Mutations in a minibinder against a YgiT-type zinc finger protein

The target was a YgiT-type zinc finger domain-containing protein from the Terrabacteria group.

Target sequence: MFFRKCKKCGGKLVLVDANIEVDIGGKTQKVKNVPAKQCTECRNLVVNEYVIERIKQYARDYPADILDFAECENEEGVAASSIL

Starting binder sequence: HKIKIEQIRIIAFYDEKYKVYIIRIFVRLDGGSEMLTLFADDPEEFIEYLKAAKEDDEWILELIEERKKQQQ

Folding the sequences together gives this model.
Amino acid sequence: MFFRKCKKCGGKLVLVDANIEVDIGGKTQKVKNVPAKQCTECRNLVVNEYVIERIKQYARDYPADILDFAECENEEGVAASSIL
Amino acid sequence: HKIKIEQIRIIAFYDEKYKVYIIRIFVRLDGGSEMLTLFADDPEEFIEYLKAAKEDDEWILELIEERKKQQQ
Repeated sequence: MFFRKCKKCGGKLVLVDANIEVDIGGKTQKVKNVPAKQCTECRNLVVNEYVIERIKQYARDYPADILDFAECENEEGVAASSIL
Repeated sequence: HKIKIEQIRIIAFYDEKYKVYIIRIFVRLDGGSEMLTLFADDPEEFIEYLKAAKEDDEWILELIEERKKQQQ
């Protein structure tokens, strides 16, 4: 089990699946199953900018009231795996 | 009941725009398939994740189990 340190407080970061909201063009998109890191001490949630950009793409490609990030990744990953 | 990993496939890459390493782990299990996405901010973290994904089946199963608990 791997732990990295929180940049804000030096506490332990753990891998979590988060429910977050992303602002896309002035509208709030709810997203579930987002891979993130969360500090166990200060509760700071870190989501990489790459993931945020993928969420924006998926909101365009797979419109939903609550976007399931893991399902969108699975759909993209299955298509890529069939090439490999 | 024991869950056994039948196959692991790893796709890893670096995104220069966001300066991040992305690791997608495709896991085939007795009861179906799972996909895990990890990201690392530096090369040392990236290597640790790759090594664990290749060598530590118990760690993989633990990550899957934690995800399932959080998806209730």

All structures and effects on binding described here were inferred by computation, and none was measured.

The first variant combined F39D and E48W in the binder. F39, on strand 3, had packed against target P35 and V51 and made a backbone hydrogen bond to K37, while E48, on helix 1, had touched target F2 and paired with R4. The modelled interface deteriorated, and the binder could no longer be placed reliably. A charge in a nonpolar patch and the loss of a salt bridge were both plausible causes.

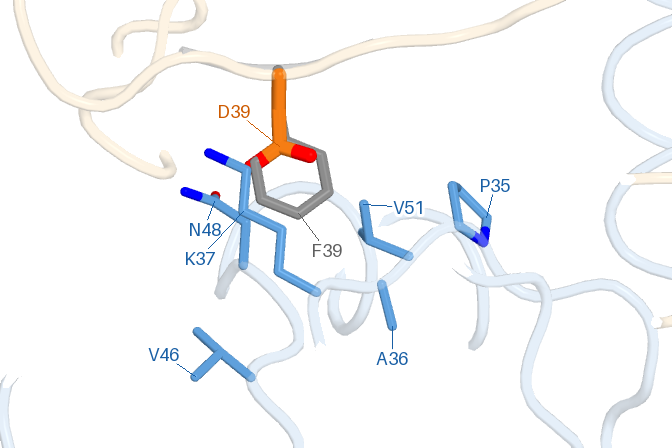
F39D laid onto the parent's pose near target P35, K37 and V51, with the old side chain gray, the new one orange and target residues blue. Each close-up shows one of several predicted models, with close polar atoms joined by dashes; a bond that most other predictions lack is treated as absent in the text.

I64V shortened a helix 2 residue that had no consistent contact with the target. Predicted binding was essentially unchanged, and the mutation was not kept. The variant's pose was too uncertain to interpret.

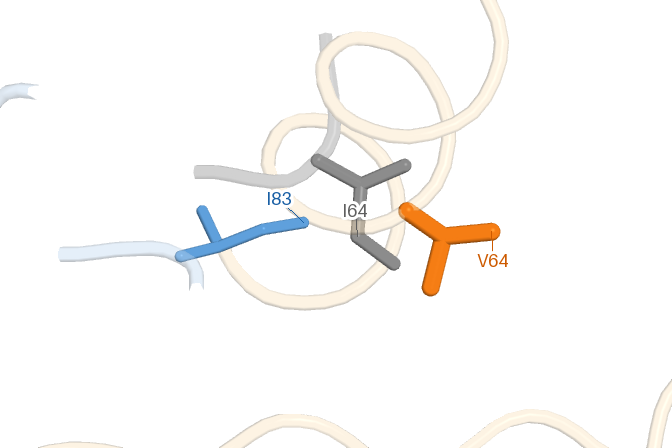
I64V, shown with target I83.

R24S, L38V, E45D and E48K were tried together. R24, on strand 2, had hydrogen-bonded to target Y50 and paired with E73, and L38 had grazed target L15. E45 and E48 had both formed salt bridges to target R4, with E45 also reaching K37. The set was computed to be unfavorable. No dependable pose emerged, possibly because several charge pairs were disturbed at once.

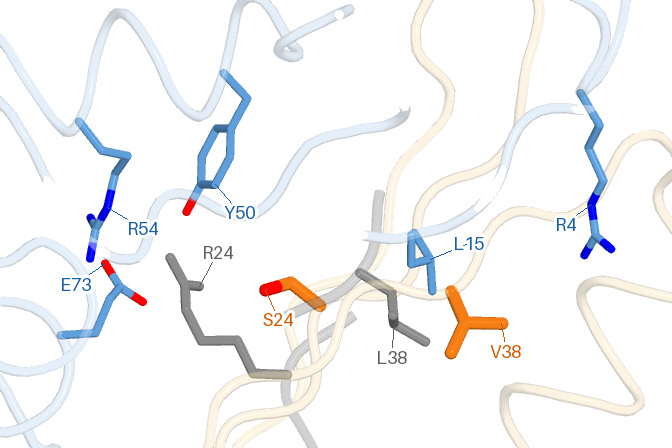
R24S and L38V with target L15, Y50, R54 and E73.

L63R replaced a helix 2 leucine that had made no lasting contact with the target. The modelled interaction got much stronger, and this variant became the parent sequence. R63 lay against target L15, hydrogen-bonded to its backbone and formed a salt bridge with D17. Arginine's length and charge probably let it reach polar partners that leucine could not use.

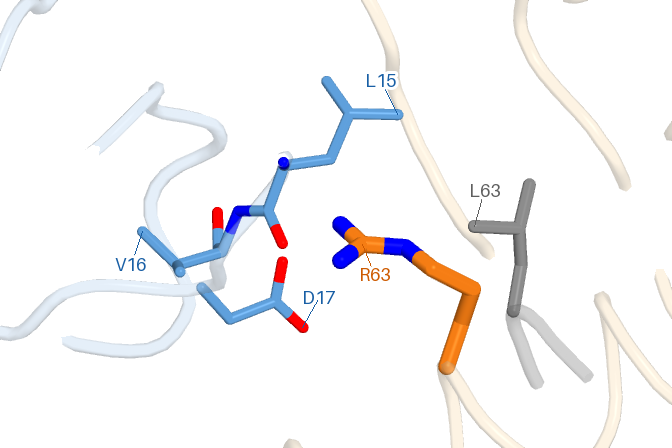
L63R beside target L15, V16 and D17.

The next variant carried Y18F, D30N, F39L and Q71N. In the binder's loops, Y18 had rested on target E49, Y50 and E53, and D30 had no regular partner. F39 had contacted target P35 through K37, V47 and N48, and Q71 had hydrogen-bonded to target N19 and N33. The combination was predicted to improve binding, and all four mutations were carried forward. F18 kept the same neighbors, N71 retained the bond to target N33, and L39 sat among target P35, N48, Y50 and V51. Leucine may have fitted that largely nonpolar patch better, but its contribution was not isolated.

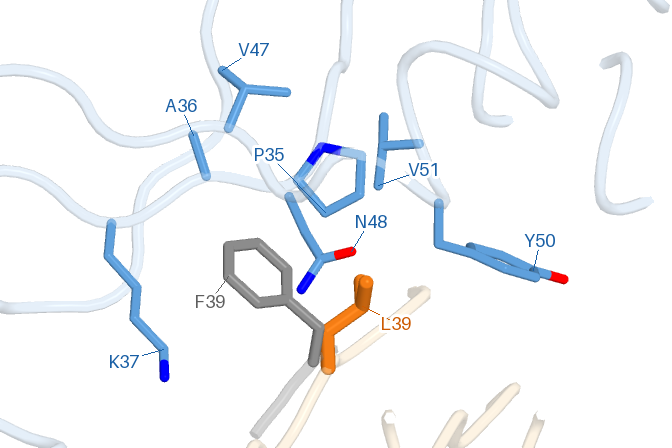
F39L among target P35, K37, N48, Y50 and V51.

L39I, E45N and R63G altered that leucine, the glutamate next to target R4 and K37, and the arginine engaging target L15 and D17. The modelled interface deteriorated sharply, and the binder adopted a different pose. I39 kept only target N48 and Y50, N45 had no stable partner, and G63 merely brushed target V14 through V16. Losing the arginine probably mattered, given its earlier effect, although the other two mutations could have contributed.

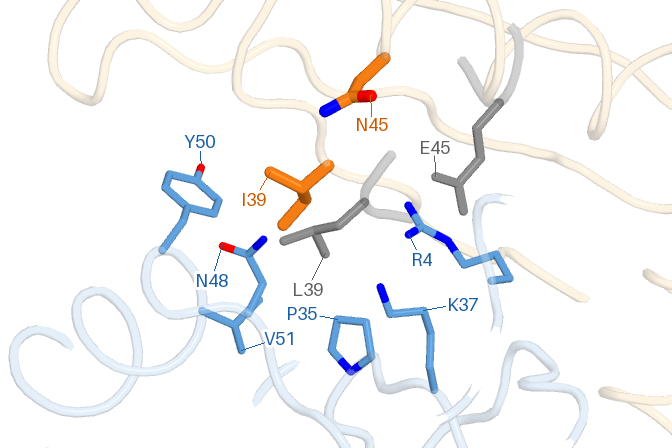
L39I and E45N with target R4, P35, K37, N48 and Y50.

N71W put a bulky ring near the end of helix 2, where asparagine had hydrogen-bonded to target N33. It was predicted to impair binding. The tryptophan leaned on target K32 and N33 without that bond, suggesting that packing against this polar surface was a poor substitute.

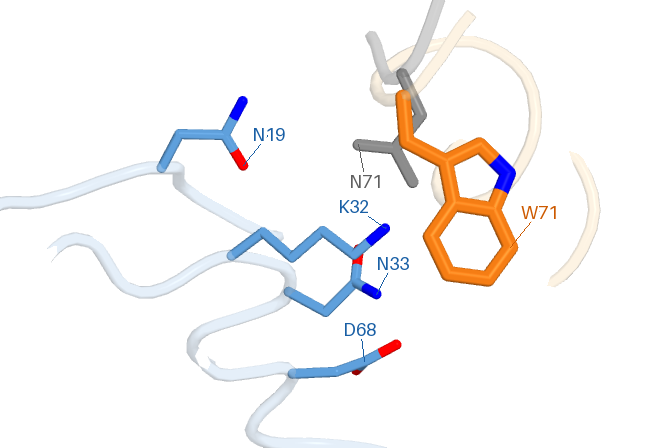
N71W near target N19, K32 and N33.

K2P and K4R changed two lysines in the binder's N-terminal loop, neither in regular contact with the target. The pair was computed to be favorable and joined the parent sequence. Neither new residue engaged the target, so the contacts did not explain the gain.

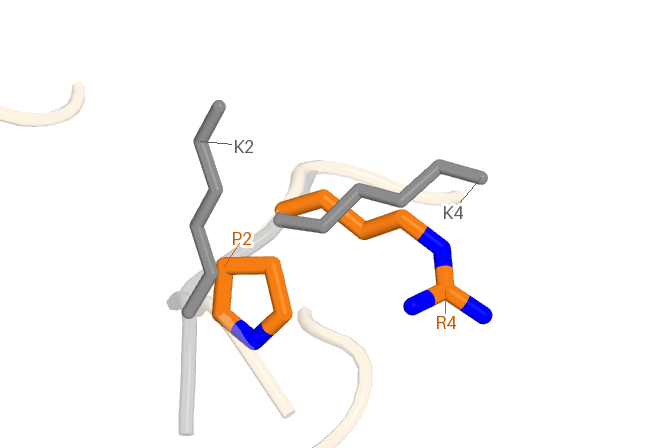
K2P and K4R, with no target residue near enough to be drawn.

R67Y replaced a helix 2 arginine that had formed a salt bridge with target D17 and rested against N33. The modelled interaction got much weaker. Tyrosine still touched target N33 but offered no charge to D17, which pointed to the salt bridge as the important part.

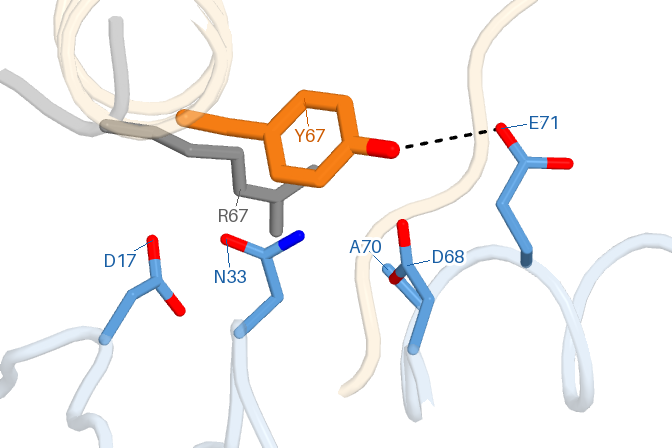
R67Y with target D17, N33 and A70.

On strand 3, M35L changed a methionine that had lain against target E73 and N74. Predicted binding stayed about level, and the parent sequence was retained. Leucine reached the same two residues, so either nonpolar side chain seemed adequate.

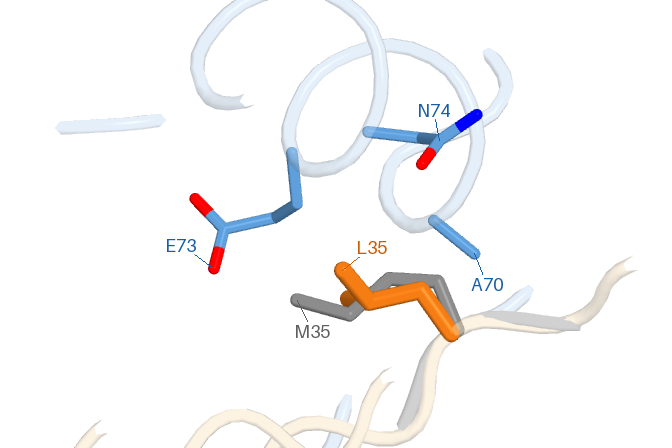
M35L beside target A70, E73 and N74.

R9Q, D15I, R24H and R63W came as a group. On strand 1, R9 had skimmed target S81 and D15 had touched target Y50. R24 had bonded to target Y50 and E73, and R63 to the backbone of target L15. The group was predicted to impair binding. I15 still met target Y50, and W63 packed against target L15 and hydrogen-bonded to D17. However, H24 scarcely reached target E73, and binder T37 lost its own bond to that residue. The thinner network around target Y50 and E73 was one likely cause.

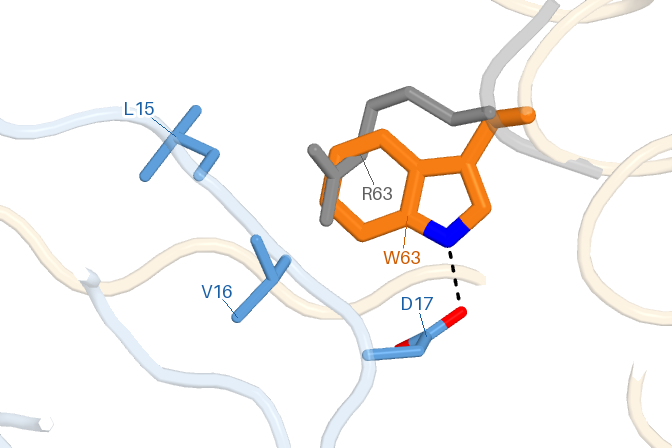
R63W next to target L15, V16 and D17.

Another variant combined R9K, F13L, F18N and F26V. R9 and F13 had lightly touched target S81 and Y50, respectively, F18 had covered target E49, Y50 and E53, and F26 had sat on target G77. The modelled interface deteriorated. K9, L13 and V26 made no persistent contacts, while N18 stayed against target E49 and Y50 and hydrogen-bonded to E53. That bond and a new salt bridge from binder K17 to target E53 apparently did not make up for the lost aromatic packing.

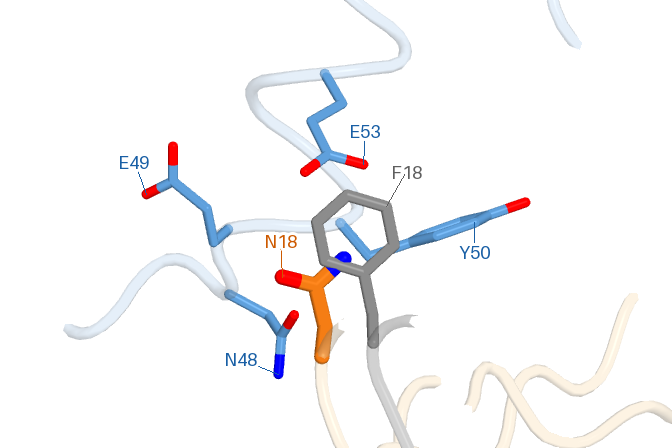
F18N with target N48, E49, Y50 and E53.

R24P, M35F, D42S and I47L followed. R24 had bonded to target Y50 and E73, M35 had touched target E73 and N74, loop residue D42 had paired with target R4, and I47 had no settled contact. These mutations were computed to be unfavorable. F35 kept methionine's neighbors, but P24 met only target V78, and neither S42 nor binder E45 now paired with target R4. The missing salt bridges could have been responsible, as could proline's poor fit in a strand.

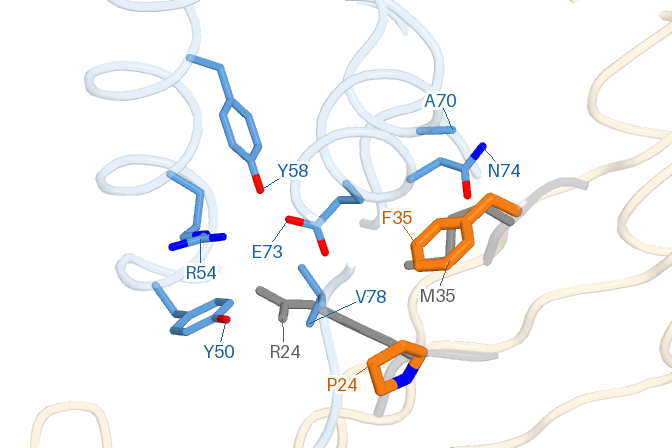
M35F and R24P with target Y50, E73, N74 and V78.

R67H placed histidine where arginine had paired with target D17 and touched N33. It was predicted to impair binding severely. H67 contacted target N33 and A70 with no salt bridge, and binder R63 lost its packing against target L15. Being shorter and mostly uncharged, histidine probably could not serve target D17 any better than tyrosine had.

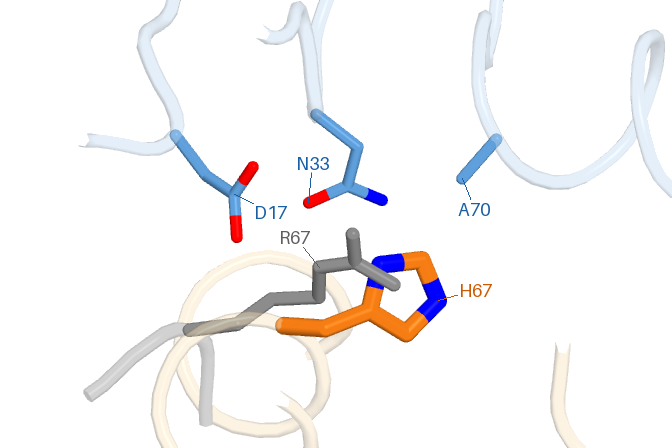
R67H near target D17, N33 and A70.

L39N, D42Q and E48V were introduced together. L39 had occupied the patch of target P35, N48, Y50 and V51, D42 had paired with target R4, and E48 had hydrogen-bonded to the backbone of target F2. The modelled interaction became far weaker, with no trustworthy placement of the binder. A polar amide may have suited the patch poorly, and removing two acids near the target's N-terminus may have added to the cost.

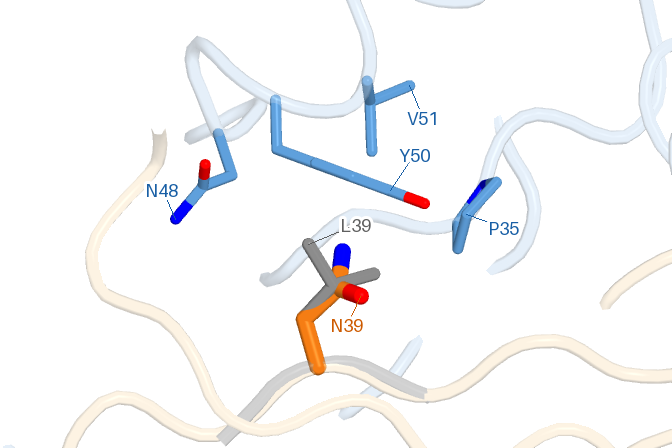
L39N laid onto the parent's pose among target P35, N48, Y50 and V51.

F18Y and L39F restored two starting residues, accompanied by R67A. F18 and L39 had both packed around target Y50, and R67 had paired with target D17. The result was computed to be strongly unfavorable, and the pose was unresolved. Because Y18 and F39 had been tolerated earlier, while both single replacements of R67 had been costly, the missing arginine was the likeliest cause.

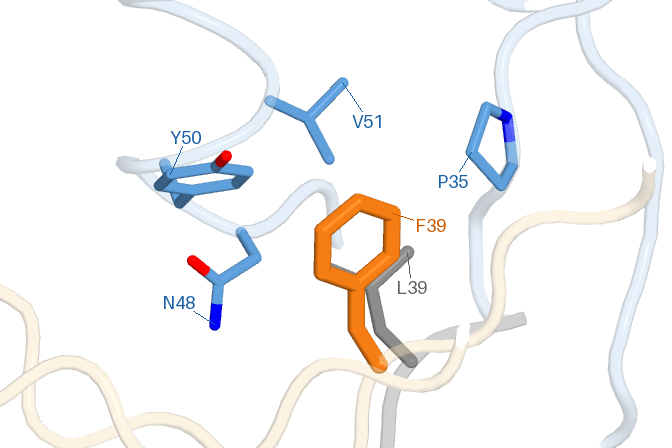
L39F with target P35, N48, Y50 and V51.

F13A, E16K and A52L fell on strand 1, a loop and helix 1, respectively. In the parent sequence, F13 had only grazed target Y50, and the other two had no steady partners. The modelled interface improved, and all three mutations were kept. L52 reached target M1, while A13 and K16 made no regular contact. Elsewhere, binder D41 gained a hydrogen bond to target N48 and R24 packed against target E73, although R63 lost its bond to the backbone of target L15. The added nonpolar contact may have helped, but no mutation could be credited alone.

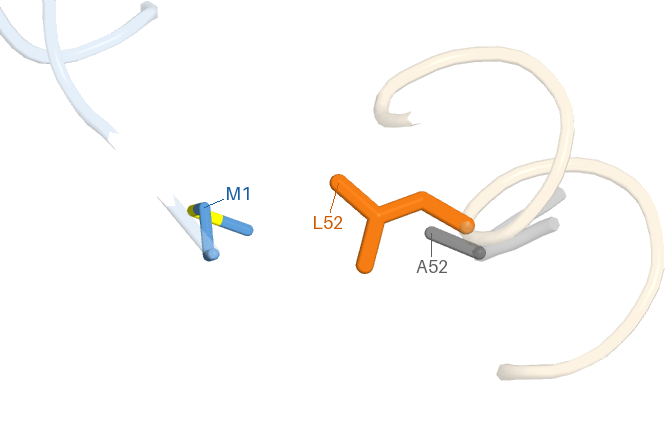
A52L beside target M1.

That variant was the best overall, with predicted binding far better than that of the starting design. It carried K2P, K4R, F13A, E16K, Y18F, D30N, F39L, A52L, L63R and Q71N, and its interface was modelled with confidence.

Final binder sequence: HPIRIEQIRIIAAYDKKFKVYIIRIFVRLNGGSEMLTLLADDPEEFIEYLKLAKEDDEWILERIEERKKQNQ

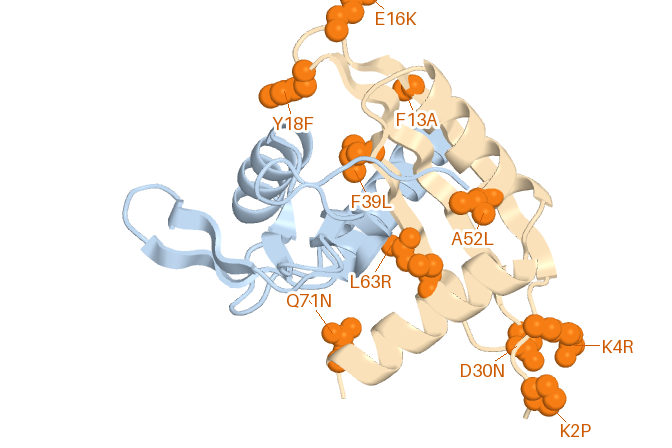
The whole final complex, with the target pale blue, the binder pale orange and side chains that differ from the start as orange spheres.

The predictions most clearly favored arginines at binder positions 63 and 67, facing target D17 and packing against L15 and N33, respectively. Single mutations supported both, as well as a hydrogen-bonding amide over tryptophan at position 71. Position 35 accepted methionine or leucine. On the less direct evidence of grouped mutations, the predictions favored leucine at 39 for the patch around target P35 and V51, aromatic rings at 18 and 26, arginine at 24 for target Y50 and E73, and leucine at 52 for target M1. They also favored acidic residues at 42, 45 and 48, near target F2, R4 and K37. The changes to avoid, by the same predictions, were replacing any of those three arginines, putting a polar or charged residue at 39, and removing the acids that faced the target's basic side chains.